The target is a gamma-glutamylcyclotransferase AIG2-like domain-containing protein from Mucilaginibacter.

Target sequence: MEYIFVYGTLLKTFNAGVMRSVQEYLHFEGKGSILGQLYDLGQYPGLVEVASATDTITGEVYRTNNAQAVFAVLDEYEGDEYNRVVKTVKLGNQKEINCWVYVFIQELHPSHIKIINGDYLAYIRDKVNESNY

Starting nanobody, numbered sequentially along the chain: QVQLQESGGGLVQAGGSLRLSCAASGSISGIVLVGWYRQAPGKLRELVAAIRRGGSIKYADSVKGRFTISRDNAKNTVYLQMNSLKAEDTAVYYCNAREKNFYGLTDYWGQGTQVTVSS

Predicted structure:
Amino acid sequence: MEYIFVYGTLLKTFNAGVMRSVQEYLHFEGKGSILGQLYDLGQYPGLVEVASATDTITGEVYRTNNAQAVFAVLDEYEGDEYNRVVKTVKLGNQKEINCWVYVFIQELHPSHIKIINGDYLAYIRDKVNESNY
Amino acid sequence: QVQLQESGGGLVQAGGSLRLSCAASGSISGIVLVGWYRQAPGKLRELVAAIRRGGSIKYADSVKGRFTISRDNAKNTVYLQMNSLKAEDTAVYYCNAREKNFYGLTDYWGQGTQVTVSS
Repeated sequence: MEYIFVYGTLLKTFNAGVMRSVQEYLHFEGKGSILGQLYDLGQYPGLVEVASATDTITGEVYRTNNAQAVFAVLDEYEGDEYNRVVKTVKLGNQKEINCWVYVFIQELHPSHIKIINGDYLAYIRDKVNESNY
Repeated sequence: QVQLQESGGGLVQAGGSLRLSCAASGSISGIVLVGWYRQAPGKLRELVAAIRRGGSIKYADSVKGRFTISRDNAKNTVYLQMNSLKAEDTAVYYCNAREKNFYGLTDYWGQGTQVTVSS
């Protein structure tokens, strides 16, 4: 039984086709948070590991009994800009669980924008509203 | 929308060289992979070479050591340097760009450029 933490384009509200393709192997466990910094990389976000992070990133935890099938799909979707690693995630009930997470492993670029509250959904909502002006 | 413009095809003698270019324009910030496919008459379209946004490169076995894929991010252009060309390299070469989005991975294709290798 493996756990997966997602924080960007794979969040439930986006209804991503790659998540739908493996949905029979996924069970939503709840919202969670993880230590790290979140950046807007253009069309998708990246979680960056930092040694002494106090910043948190909000996201969703899924459980799977077929990690091999799920990771075959998700590893291809995420590509070579990310590495899949195990990290501690805090659930809403303050319990901690080890989850697989896709962390951004490329060098940050000046065009990458830090998402200060670590909340990709809120960030995208505000970004869309600004582009409408 | 992503538009892909191939160039550099043509007729070349066996043992010669050509350089293909694929210039990308439009909404390109979501493109995570650019590659070259080829299709000879009566055959299926096959991967030749691809470069991922993070820099990893893949080649078909039939072209390793002869073909080199590279990119110029300032020009949004990917190149395929084709050396030691053989008759079996004759095909239409297509540029492919893959976009990461909510629906998964979306592929865009150029119109193709003919490469003909004569003996």

Every structure here, and every gain, loss or tie, is computed rather than measured.

After the swap S29E, is the nanobody predicted to attach better than the starting design, our first reference? No, about as before. Serine and glutamate at this CDR1 position both only graze the target's Q43, so the added charge finds no partner.

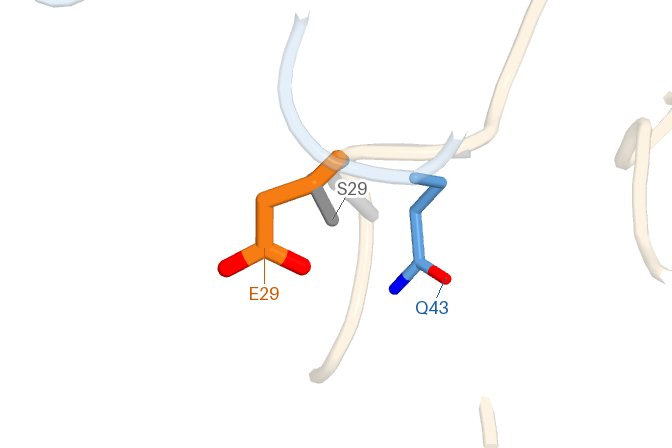
S29E near the target's Q43, with the old side chain in gray, the new one in orange and target residues in blue. Throughout, dashed lines are the polar contacts of just the one model drawn; the description keeps to bonds found in a majority of the models.

Should the G104M mutant be considered a downgrade from the reference? Yes, a predicted downgrade. This CDR3 glycine lightly brushes the target's Y77, and with methionine the complex cannot be modelled reliably. The loop may need glycine's small size or backbone freedom.

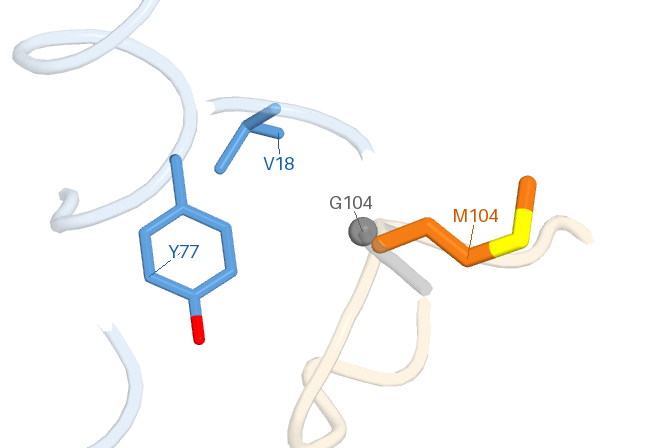
G104M with the target's V18 and Y77.

Is R52Y an upgrade? No, more of a predicted sidegrade. In CDR2, tyrosine gives up arginine's salt bridge to the target's E76 but still rests against its D80. Elsewhere, the binder's Y103 gains a backbone hydrogen bond to the target's G17, which may offset the loss.

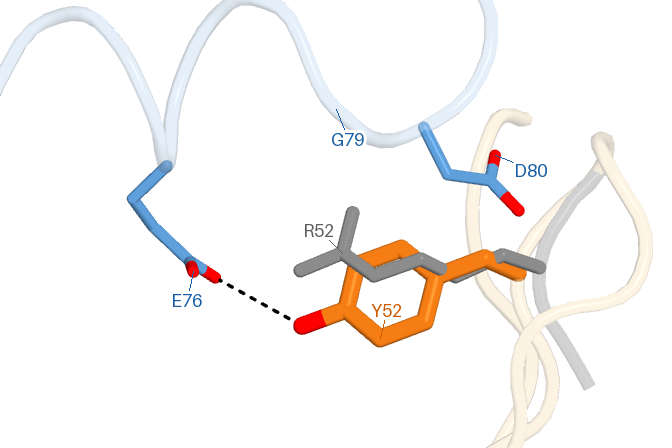
R52Y with the target's E76, G79 and D80.

Does the mutant combining G54T and K100Y bind more tightly or more loosely than the reference? Far more loosely, the prediction says. The backbone of G54, in CDR2, hydrogen-bonds to the target's D80, while K100, in CDR3, lies against the target's Y44 and Y77 and forms a salt bridge with E78. The mutant has no dependable pose, and either swap could be responsible.

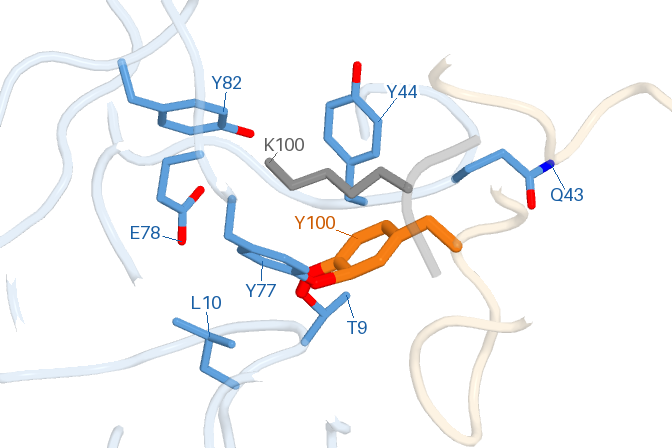
K100Y with target residues including Y44, Y77, E78 and Y82.

Does the L105F mutant bind more tightly than the reference? No, predicted binding is essentially unchanged. Leucine and phenylalanine at this CDR3 position both lean on the target's Y77, and the aromatic ring brings no apparent benefit.

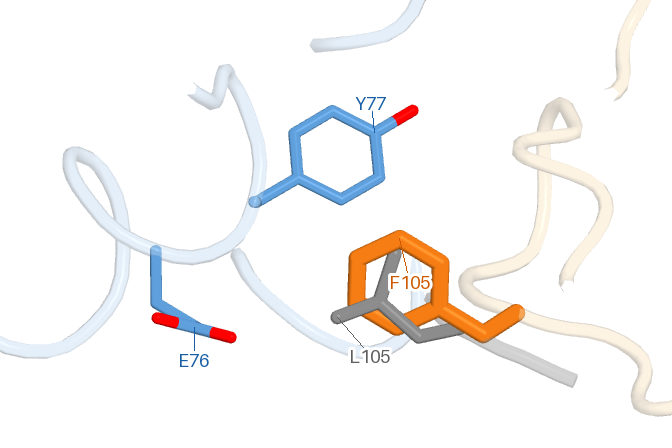
L105F with the target's E76 and Y77.

How does K100L change binding? It sharply erodes predicted binding, leaving no trustworthy pose. Lysine offers a hydrocarbon stem to the target's Y44 and Y77 and a positive tip to its E78. Leucine is greasy but shorter, branched and uncharged, which suggests that hydrophobicity alone is not enough here.

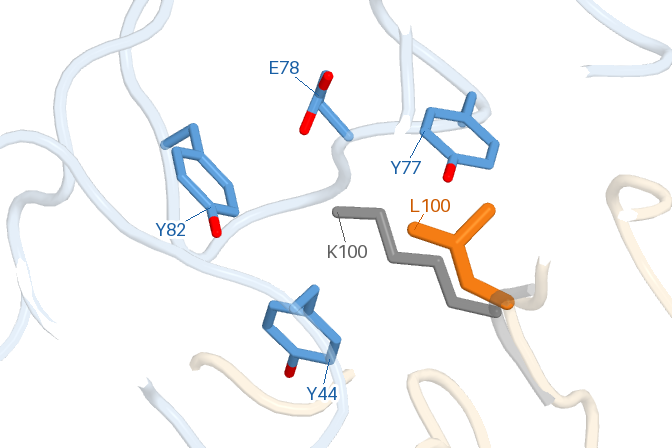
K100L laid onto the earlier design's pose, with the target's Y44, Y77, E78 and Y82.

Does the nanobody attach better after R98S? No, it is expected to attach about as before. This CDR3 arginine only skims the target's E76, and serine makes no lasting contact. A positive charge that is merely near an acid seems to contribute little.

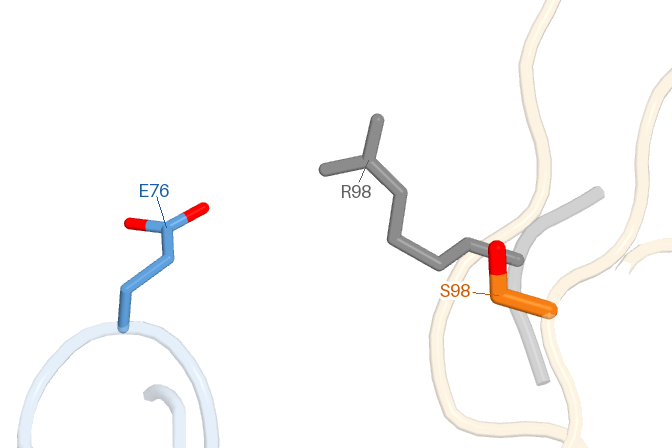
R98S with the target's E76.

Is the K100G mutant a downgrade from the reference? Yes, a large one by prediction, with no reliable pose. Glycine has nothing to offer the target's Y44, Y77 or E78. Since removing the side chain also hurts, the likely problem at this position is the loss of lysine's own interactions.

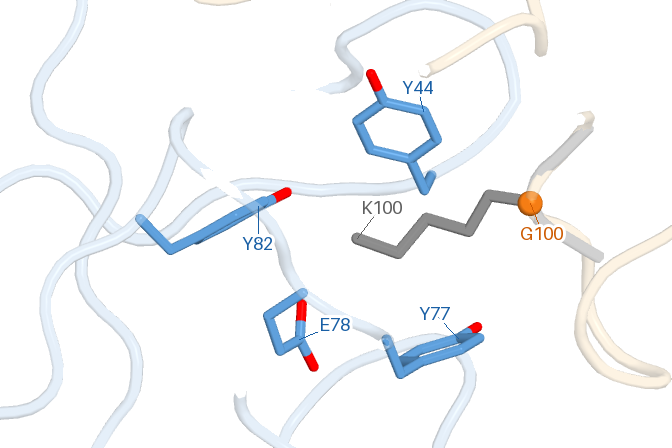
K100G laid onto the earlier design's pose, with the target's Y44, Y77, E78 and Y82.

Is L105I an upgrade? Yes, a large predicted upgrade, and it becomes the reference. Isoleucine sits against the target's Y77 as leucine did, while the binder's N101 now packs against the target's Q43. Branching next to the backbone, which leucine and phenylalanine lack, may settle CDR3 into a better shape, though the contacts alone do not explain so big a gain.

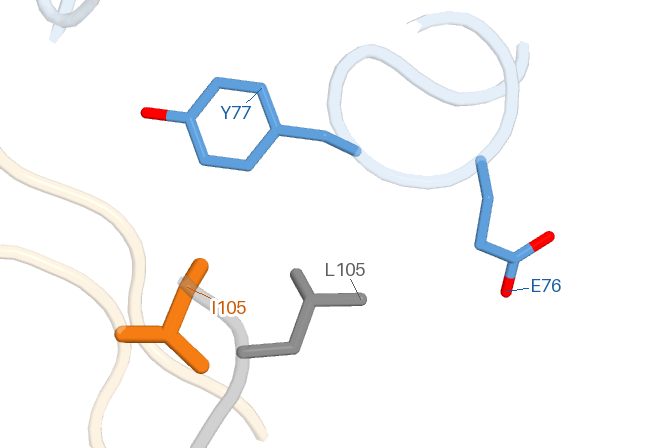
L105I with the target's E76 and Y77.

With G55F and N101Y together, is binding tighter or looser than in the reference? It is predicted to be much looser. G55 in CDR2 had a backbone hydrogen bond to the target's D80, and N101 in CDR3 rested on its Q43. Bulky rings could crowd either spot, but no convincing pose emerges and the swaps cannot be judged separately.

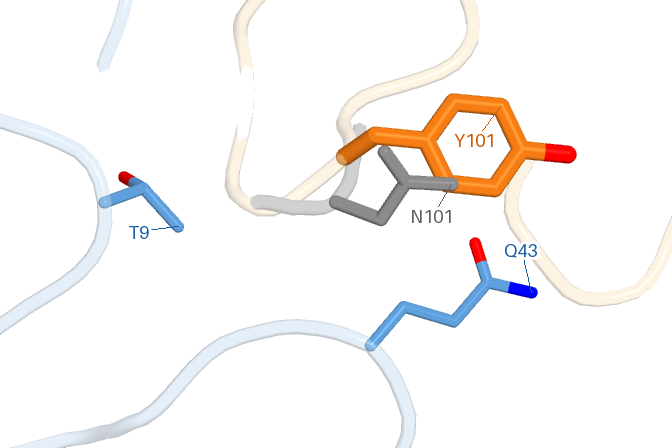
N101Y with the target's T9 and Q43.

Does the mutant with S27R and F102I bind more tightly than the reference? Yes, in the prediction it does, and both swaps carry forward. In CDR1, arginine reaches the target's Q43, where serine had no stable contact, although the binder's N101 loses its packing there. In CDR3, isoleucine keeps phenylalanine's contacts with the target's F14 and I124 and adds Y120, a suitably hydrophobic setting. Either swap, or both, could account for the gain.

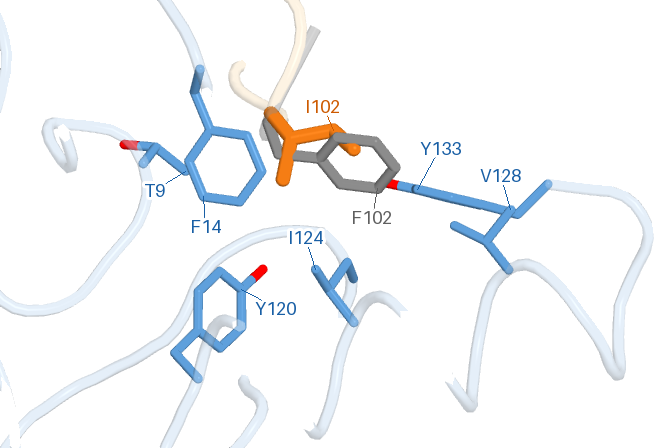
F102I with target residues including F14, Y120 and I124.

What do G30F and N101K together do to binding? They erode predicted binding badly. G30 in CDR1 only brushes the target's Q43 and Y44, and the binder's N101 now just grazes the target's T9, Q43 and Y77. Larger side chains may not fit so close to this surface, but the mutant's pose is too uncertain to say, and neither swap can be singled out.

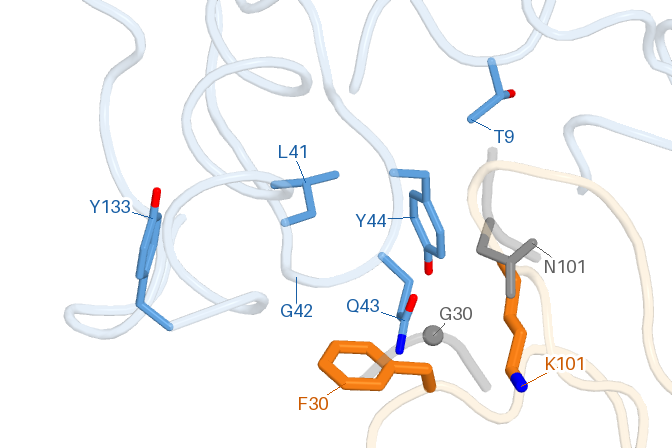
G30F and N101K with target residues including T9, Q43 and Y44.

Does the nanobody attach better after N101T? Yes, it is predicted to attach better, and this mutant is the new reference. Threonine turns asparagine's glancing contacts into real packing against the target's Q43. A compact, branched side chain seems to suit this CDR3 spot, consistent with the poor showing of the double mutants carrying tyrosine or lysine here.

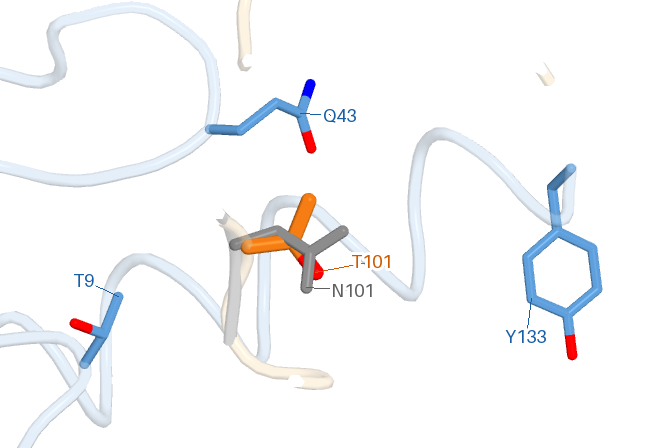
N101T with the target's T9, Q43 and Y133.

Should G54L count as a downgrade from the reference? Yes, a computed downgrade. Leucine keeps the backbone hydrogen bond to the target's D80 and packs against the target's D80, E81, I105 and Q106. The binder's R52 also gains contacts with the target's E76 backbone and G79. But the binder's R27 and S29 lose their packing on the target's Q43 and G42, and its R53 loses a hydrogen bond to the target's L41 backbone. The added bulk may tip the nanobody away from that loop.

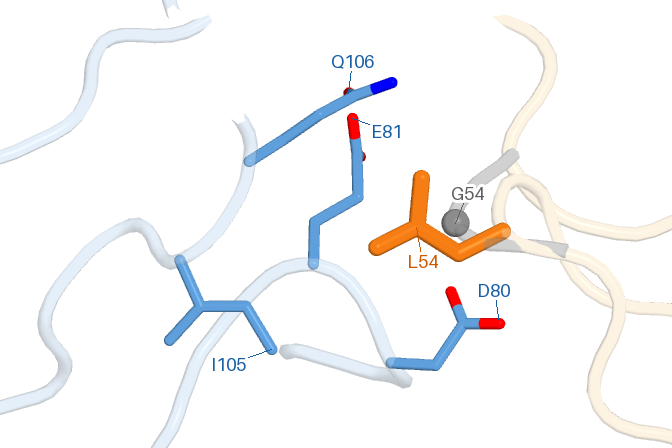
G54L with the target's D80, E81, I105 and Q106.

Is the pairing of S29V and R53F an upgrade? No, a steep predicted downgrade. Valine still touches the target's G42 but cannot make the hydrogen bond that serine now forms with Q43. In CDR2, phenylalanine still lies against the target's E81 but loses arginine's salt bridge to it, along with hydrogen bonds to Y44 and the L41 backbone. The binder's R52 gains contacts with the target's E76 backbone and G79, while its R27 slips off the target's Q43. Lost polar bonds probably explain the drop, though each swap's share is unknown.

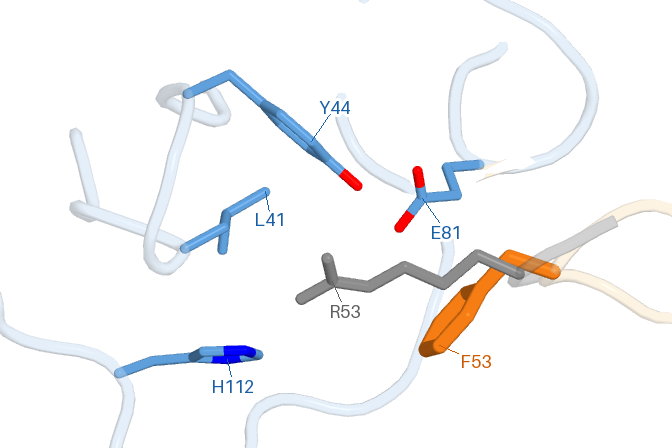
R53F with the target's L41, Y44, E81 and H112.

Does the G30V mutant bind more tightly or more loosely than the reference? Far more loosely, as modelled. Valine packs against the target's Q43, which glycine only brushed, but the binder's R27 and S29 lose their hold on the target's Q43 and G42. As may have happened with phenylalanine, a side chain here seems to disturb the fit of CDR1.

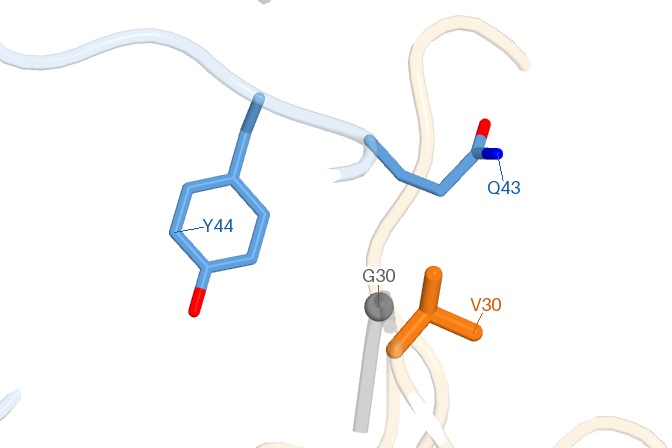
G30V with the target's Q43 and Y44.

With R27N and K100V, does the nanobody bind more tightly than the reference? No, predicted binding is much weaker, and no credible pose remains. Asparagine is shorter than the arginine that reached the target's Q43, and valine cannot match lysine's span across the target's Y44 and Y77 to E78. The result fits the other K100 swaps, although R27N may contribute too.

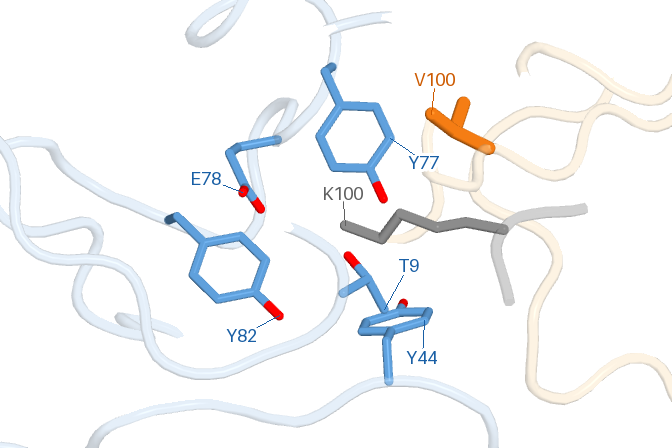
K100V laid onto the earlier design's pose, with target residues including Y44, Y77 and E78.

The best design carries S27R, N101T, F102I and L105I. It is predicted to bind far better than the starting nanobody, with a confidently modelled interface.

Final sequence: QVQLQESGGGLVQAGGSLRLSCAASGRISGIVLVGWYRQAPGKLRELVAAIRRGGSIKYADSVKGRFTISRDNAKNTVYLQMNSLKAEDTAVYYCNAREKTIYGITDYWGQGTQVTVSS

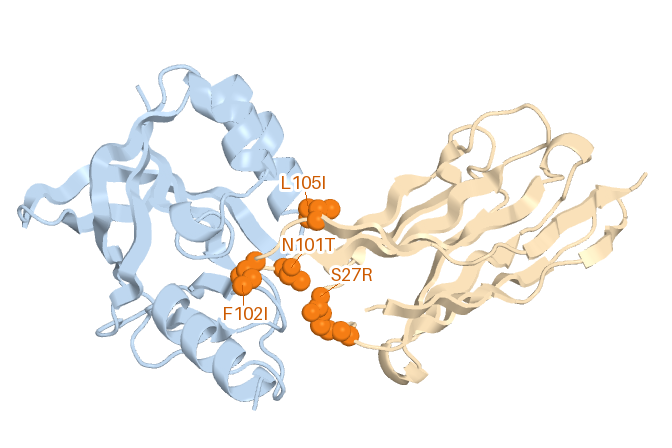
The final complex, with the target in pale blue, the binder in pale orange and side chains that differ from the start as orange spheres.

For this target, the predictions favor long, positive side chains that both pack and pair with an acid. The clearest case is the binder's K100, lying against the target's Y44 and Y77 and reaching E78. The binder's R53 appears to play a similar role at the target's E81, whereas R52 and R98 can each be swapped at little predicted cost.

In CDR3, the predictions favor compact, branched residues: I105 on the target's Y77, T101 on its Q43 and, with less direct evidence, I102 among its F14, Y120 and I124. The best design also holds the target's G42 to Y44 stretch with R27, S29 and V32, and hydrogen-bonds to the target's D80 through G54, G55 and S56.

They argue against replacing the binder's K100, stripping polar bonds from the interface, or adding bulk at its G30, G54 and G104, and possibly G55. Extra packing at one spot is a poor trade when it loosens the grip on the target's loop around Q43.